The target is archaemetzincin from Thermococcaceae: MRDMIIVVPIGEVPSDVLSFLSENIESFYMKFGIGVKIIGSLPISAFSHAYDFYRNQYLARHFLPALSIIRRDYKALAVMGVTEVDLYESGLNFIFGIAHPGFGVALISLHRLYPEFYGEPPDRKLLKERALKEAMHELGHVFGLEHCPNPKCVMHFSNSIIDTDIKSWMYCKNCLRKLEERLGRGYVRGRT

The starting design was a 63-residue minibinder: DTSATLKLLEIFFEYFDQAENGDREEALEDFEEVMDRLRDEYDPEFLDFFREMFKRFWDFFVN

The structures and binding effects here are all model predictions, so experiments might show something different.

## Round 1: F57->Y

Were the binder to take on F57->Y, the predicted result would be essentially no change in binding. F57, in the binder's helix 3, lay against target L64, P65, H100 and F103. Tyrosine kept all of those contacts and added hydrogen bonds to target S68 and the backbone of target L64.

A hydroxyl entering an interface gives up its hydrogen bonds to water, which may be why the new ones brought no net benefit. The starting design stayed in place.

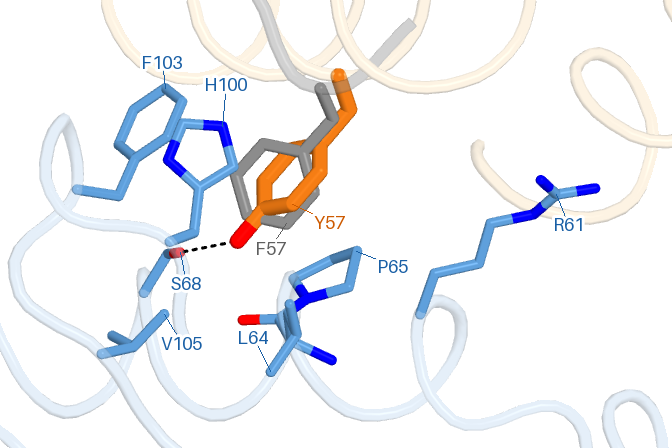
F57->Y, with the old side chain in gray, the new one in orange and target residues in blue, including L64, P65, S68, H100 and F103. Throughout, dashed lines are the polar contacts of just the one model drawn; some don't hold up in repeat predictions, and the text doesn't count them.

## Round 2: F49->D

In the model, F49->D seemed unfavorable to binding when placed in the starting design. The phenylalanine, also in helix 3, had covered a patch formed by target S68, I69, R72 and F103. With aspartate there, the binder could not be placed reliably on the target, so there were no new contacts to interpret.

Most likely a short, charged side chain was a poor replacement for a broad nonpolar ring, even with a target arginine nearby. F49 was kept.

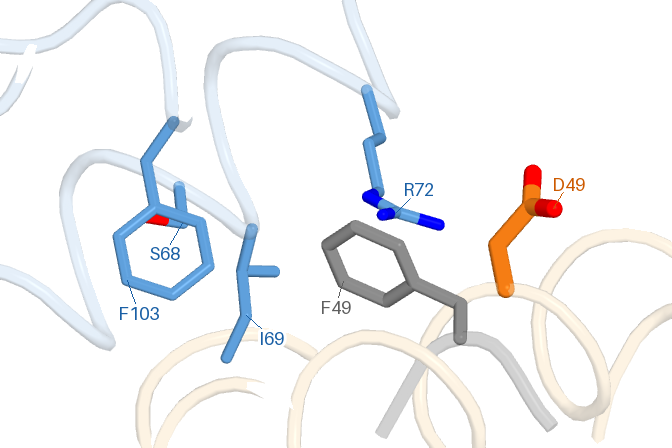
F49->D, shown with target S68, I69, R72 and F103.

## Round 3: F50->D

Here F50->D lowered predicted binding. Next along helix 3, F50 had rested against target I69 alone, and the aspartate variant again gave no trustworthy bound structure.

A carboxylate is a poor partner for isoleucine. Aspartate also tends to destabilize helices, so part of the cost could have fallen on the binder's own fold. The substitution was dropped.

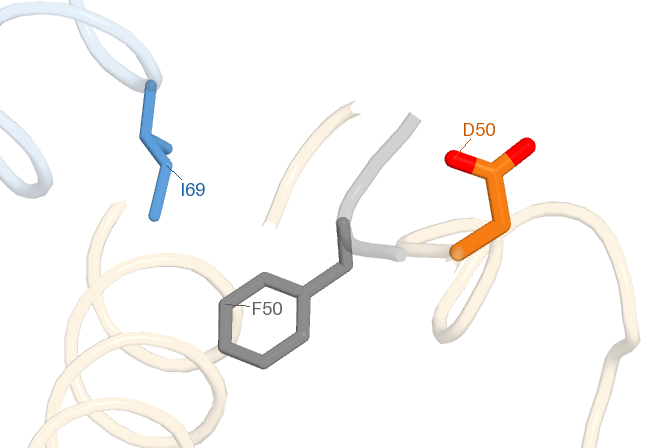
F50->D beside target I69, with the variant laid onto the earlier design's pose.

## Round 4: F46->L

Carrying F46->L, the binder was predicted to bind far better than the starting design. F46 in helix 3 had leaned on target I69 and R72, whereas leucine only grazed R72, and the binder shifted on the target. Binder R56 and F57 gained backbone hydrogen bonds to target H100, and binder E20 came against target H62. In exchange, binder L9 left target P65 and A66, and binder M53 left target I69.

Since leucine itself touched so little, the benefit probably came from the repositioning. The bulky ring may have been holding the binder away from a better fit. This variant became the best design so far.

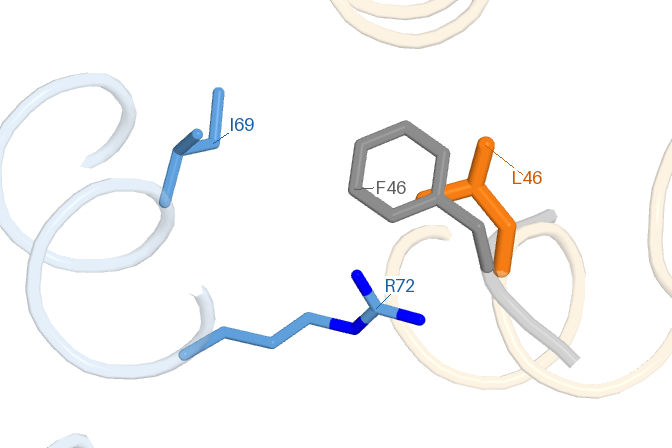
F46->L, shown with target I69 and R72.

## Round 5: V62->E

Modeling suggested that, upon V62->E, the binder lost affinity for the target. In the best design so far, V62 sat in the binder's C-terminal loop and nestled against target E89, L92 and I95. Glutamate found no lasting contact, and the binder moved again. Binder F57 and F61 picked up nonpolar contacts, but binder R56 lost its backbone hydrogen bond to target H100, and binder F60 came off target R61 and E89.

A site combining aliphatic side chains with a glutamate would plausibly resist another negative charge. V62 stayed.

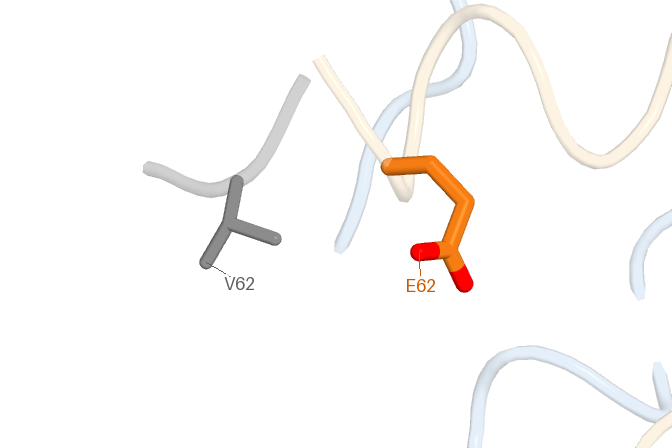
V62->E, with the old binder laid onto the new pose and no target residue near enough to be drawn.

## Round 6: F61->H

Following F61->H, the binder was expected to bind the target more strongly. In the C-terminal loop, F61 had made a backbone-to-backbone hydrogen bond with target A99 and touched target P101 and H141. Histidine preserved this arrangement, and the only change elsewhere was that binder V62 lost contact with target L92.

The contacts did not explain the gain, though a smaller, more polar ring may have suited the surroundings of target H141. F61->H joined F46->L in the best design so far.

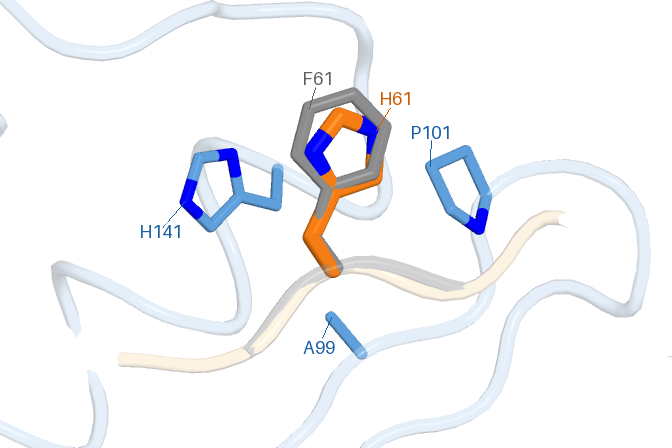
F61->H, shown with target A99, P101 and H141.

## Round 7: L9->E

When the binder took on L9->E, the computed result was a loss of binding. L9 in helix 1 had touched target I69, and glutamate still reached it. Around it, binder T5 lost target I69 and binder F13 lost target H49, while binder F16, L46 and M53 gained contacts with target P65, R72 and I69, respectively.

Glutamate's methylene groups can partly stand in for leucine, but bringing a charge up to this nonpolar surface probably carried a cost. L9 was retained.

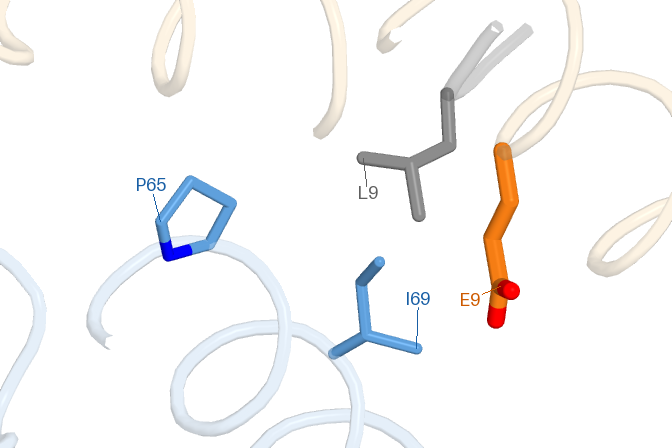
L9->E, shown with target P65 and I69.

## Round 8: E20->I

Placed in the best design so far, E20->I appeared strongly unfavorable to predicted binding. E20, in helix 1, had formed a salt bridge with target R61 and a hydrogen bond with target H62. Isoleucine lay against H62 but could make neither polar interaction. Binder F60 also lost target L64, while binder V62 regained target L92.

This part of the target offered a positive charge and hydrogen-bonding groups, and nonpolar contact apparently could not replace a carboxylate matched to them. The substitution was not carried forward.

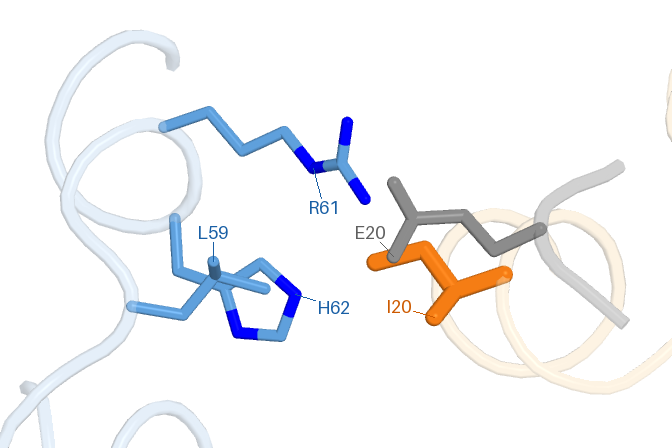
E20->I, shown with target L59, R61 and H62.

## Round 9: F60->T

Here F60->T sharply lowered modeled binding. From the binder's C-terminal loop, F60 had spanned target R61, L64, E89, I98 and H100, of which threonine reached only I98 and H100. The binder's last residue, N63, lost its hydrogen bonds to the backbone of target F96 and G97, gaining a simple contact with G97. Binder E20 also lost its hydrogen bond to target H62.

Threonine was probably too small to fill the site, and the changes at N63 suggested that the ring also helped position the end of the chain. F60 stayed.

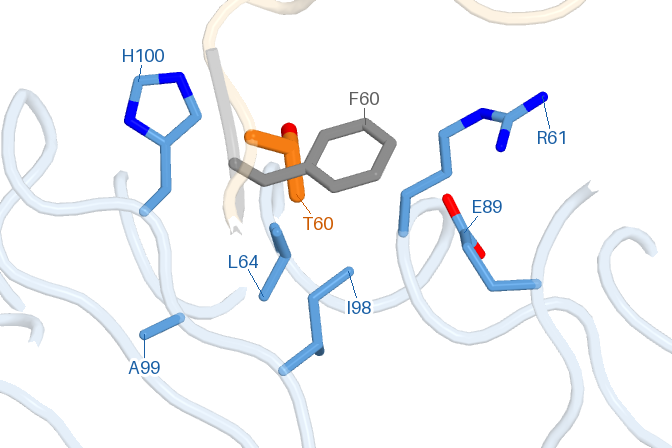
F60->T among target R61, L64, E89, I98, A99 and H100.

## Round 10: L9->S

Carrying L9->S, the binder was predicted to bind far worse than the best design so far. Serine gave up leucine's contact with target I69 and only brushed target P65. Binder F13 again lost target H49, and binder V62 regained target L92.

Together with the glutamate variant, this suggested that position 9 needed both reach and nonpolar character. Glutamate offered the reach and suffered less, while serine offered neither. Leucine remained.

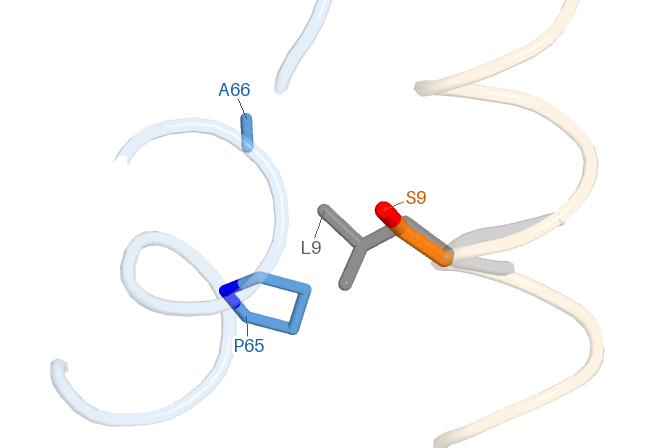
L9->S near target P65 and A66, with the old binder laid onto the new pose.

## Round 11: E20->L

Modeling indicated that, upon E20->L, the binder lost a great deal of affinity. Leucine made only glancing contact with target R61 and H62, where glutamate had held the salt bridge and hydrogen bond. New contacts from binder F13 to target H62, binder F16 to target R61 and binder V62 to target L92 did not compensate.

Leucine is more comfortable in a helix than isoleucine, yet both fared badly, which pointed to the missing carboxylate as the shared cause. E20 was kept.

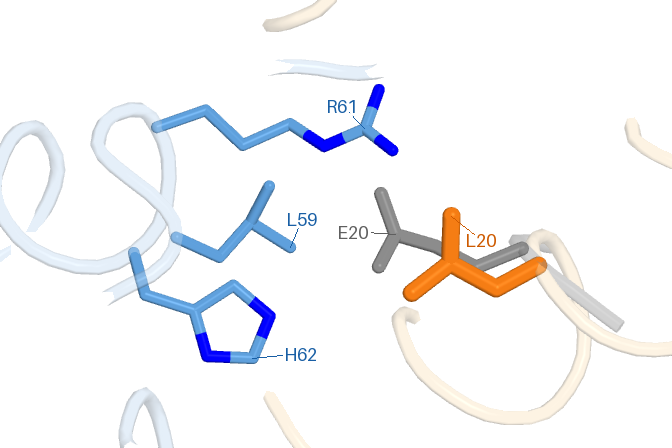
E20->L, shown with target L59, R61 and H62.

## Round 12: R56->E

Following R56->E, the binder was expected to bind about as strongly as before. R56 in helix 3 had touched target G102 and F103 and made a backbone hydrogen bond to target H100. Glutamate lost the G102 and F103 contacts but kept that bond, and binder V62 picked up target L92.

A backbone interaction needs no particular side chain, which may explain why even a charge reversal was tolerated. With no clear advantage, the substitution was left out.

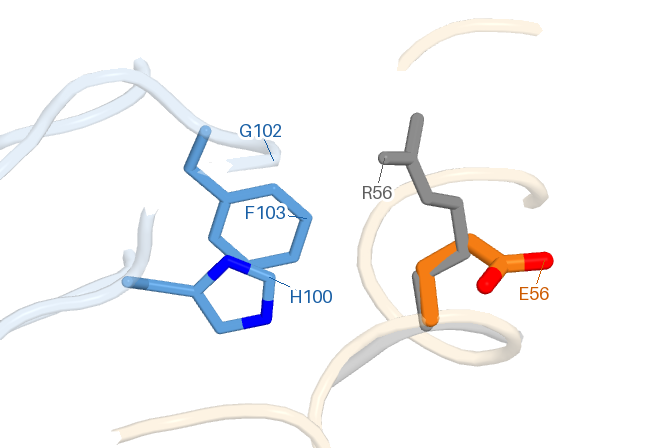
R56->E, shown with target H100, G102 and F103.

## Round 13: F60->L

With F60->L in the binder, the predicted result was a large loss of binding. Leucine held on to target R61, I98 and H100 but missed L64 and E89. Binder N63 again lost hydrogen bonds to the backbone of target F96 and G97, along with its contact with target I95. It gained a hydrogen bond to target H137, and binder V62 reached target I98.

Like threonine, leucine seemed unable to reproduce the ring's broad, flat footprint, so hydrophobicity alone was apparently not enough. F60 was retained.

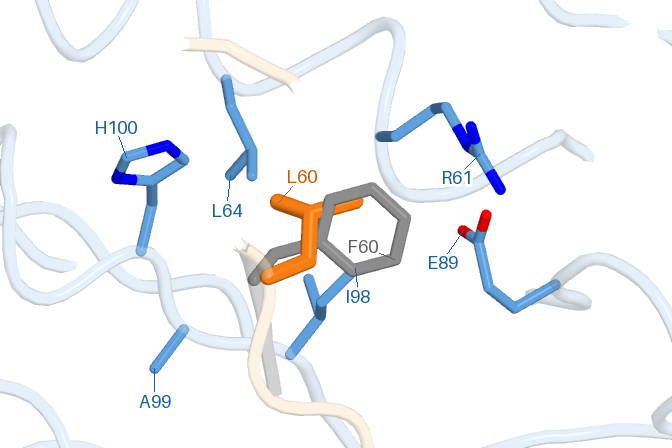
F60->L among target R61, L64, E89, I98, A99 and H100.

## Round 14: F50->H

In the best design so far, F50->H seemed highly unfavorable to computed binding. By this stage F50 only skimmed target I69, and histidine made no consistent contact with the target.

So small a change at the interface did not account for the result. Since aspartate also did poorly here, the phenylalanine may have supported the binder's own hydrophobic core. It stayed in the design.

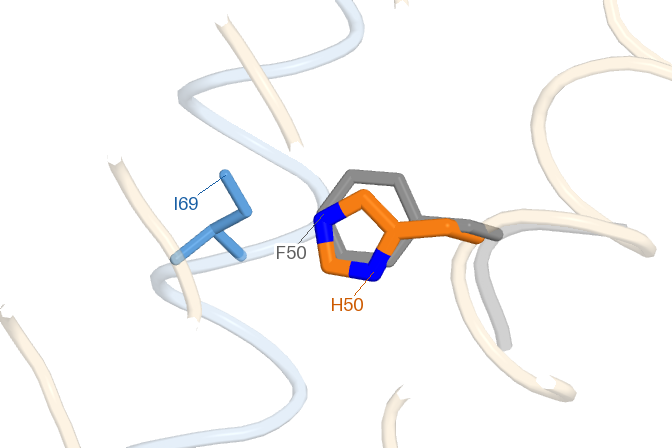
F50->H, shown with target I69.

## Round 15: F16->I

Here F16->I greatly raised predicted binding. F16 in helix 1 had rested on target H62, which isoleucine scarcely reached. Binder F13 came against H62 instead, and binder V62 regained target L92. Meanwhile, binder R56 lost target F103, binder F60 lost target L64, and binder F57 lost its backbone hydrogen bond to target H100.

These exchanges gave no clear reason for such a large gain, although removing a bulky ring may have eased crowding around target H62. The substitution was kept.

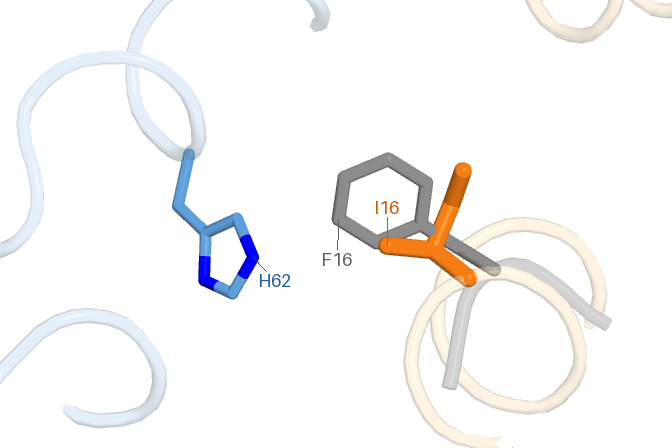
F16->I, shown with target H62.

## The final design and what the target wants

The best design overall carried F16->I, F46->L and F61->H. It had a confidently modeled interface and was predicted to bind far better than the starting design.

Its sequence was: DTSATLKLLEIFFEYIDQAENGDREEALEDFEEVMDRLRDEYDPELLDFFREMFKRFWDFHVN

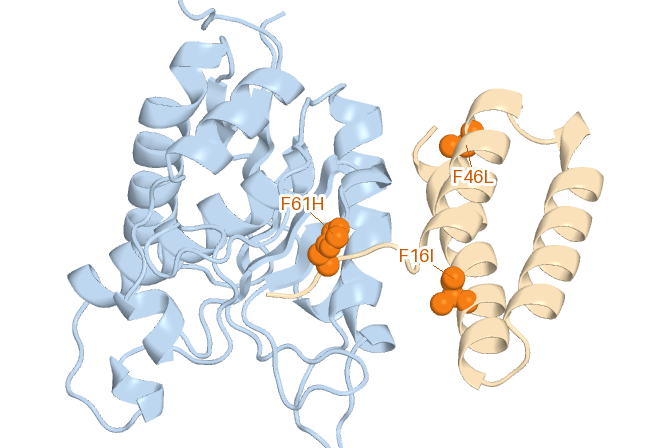
The whole final complex, with the target in pale blue, the binder in pale orange and the side chains that differ from the start as orange spheres.

The predictions favor nonpolar side chains along the target helix that carries P65 and I69. Binder L9 and F49 carried this patch, with T5, F12, F13, M53 and F57 also in contact, and the polar or charged replacements tried at 9 and 49 all did worse. Beside it, target R61 and H62 favor glutamate at binder position 20 over an aliphatic residue. Binder F50 is best left as phenylalanine despite its minimal contact with the target.

In the binder's C-terminal loop, the predictions favor a large aromatic ring at 60, histidine over phenylalanine at 61, and nonpolar valine over a negative charge at 62. Binder N63 completed the loop with hydrogen bonds to the target backbone, though it was never varied. Tyrosine at binder position 57 and glutamate at 56 made little difference.

Extra bulk is not favored everywhere. At binder positions 16 and 46, smaller aliphatic residues touched the target less than phenylalanine did, yet gave the largest predicted gains. The changes to avoid are shrinking binder F60, removing the carboxylate of binder E20, and putting polar side chains at binder positions 9, 49, 50 or 62.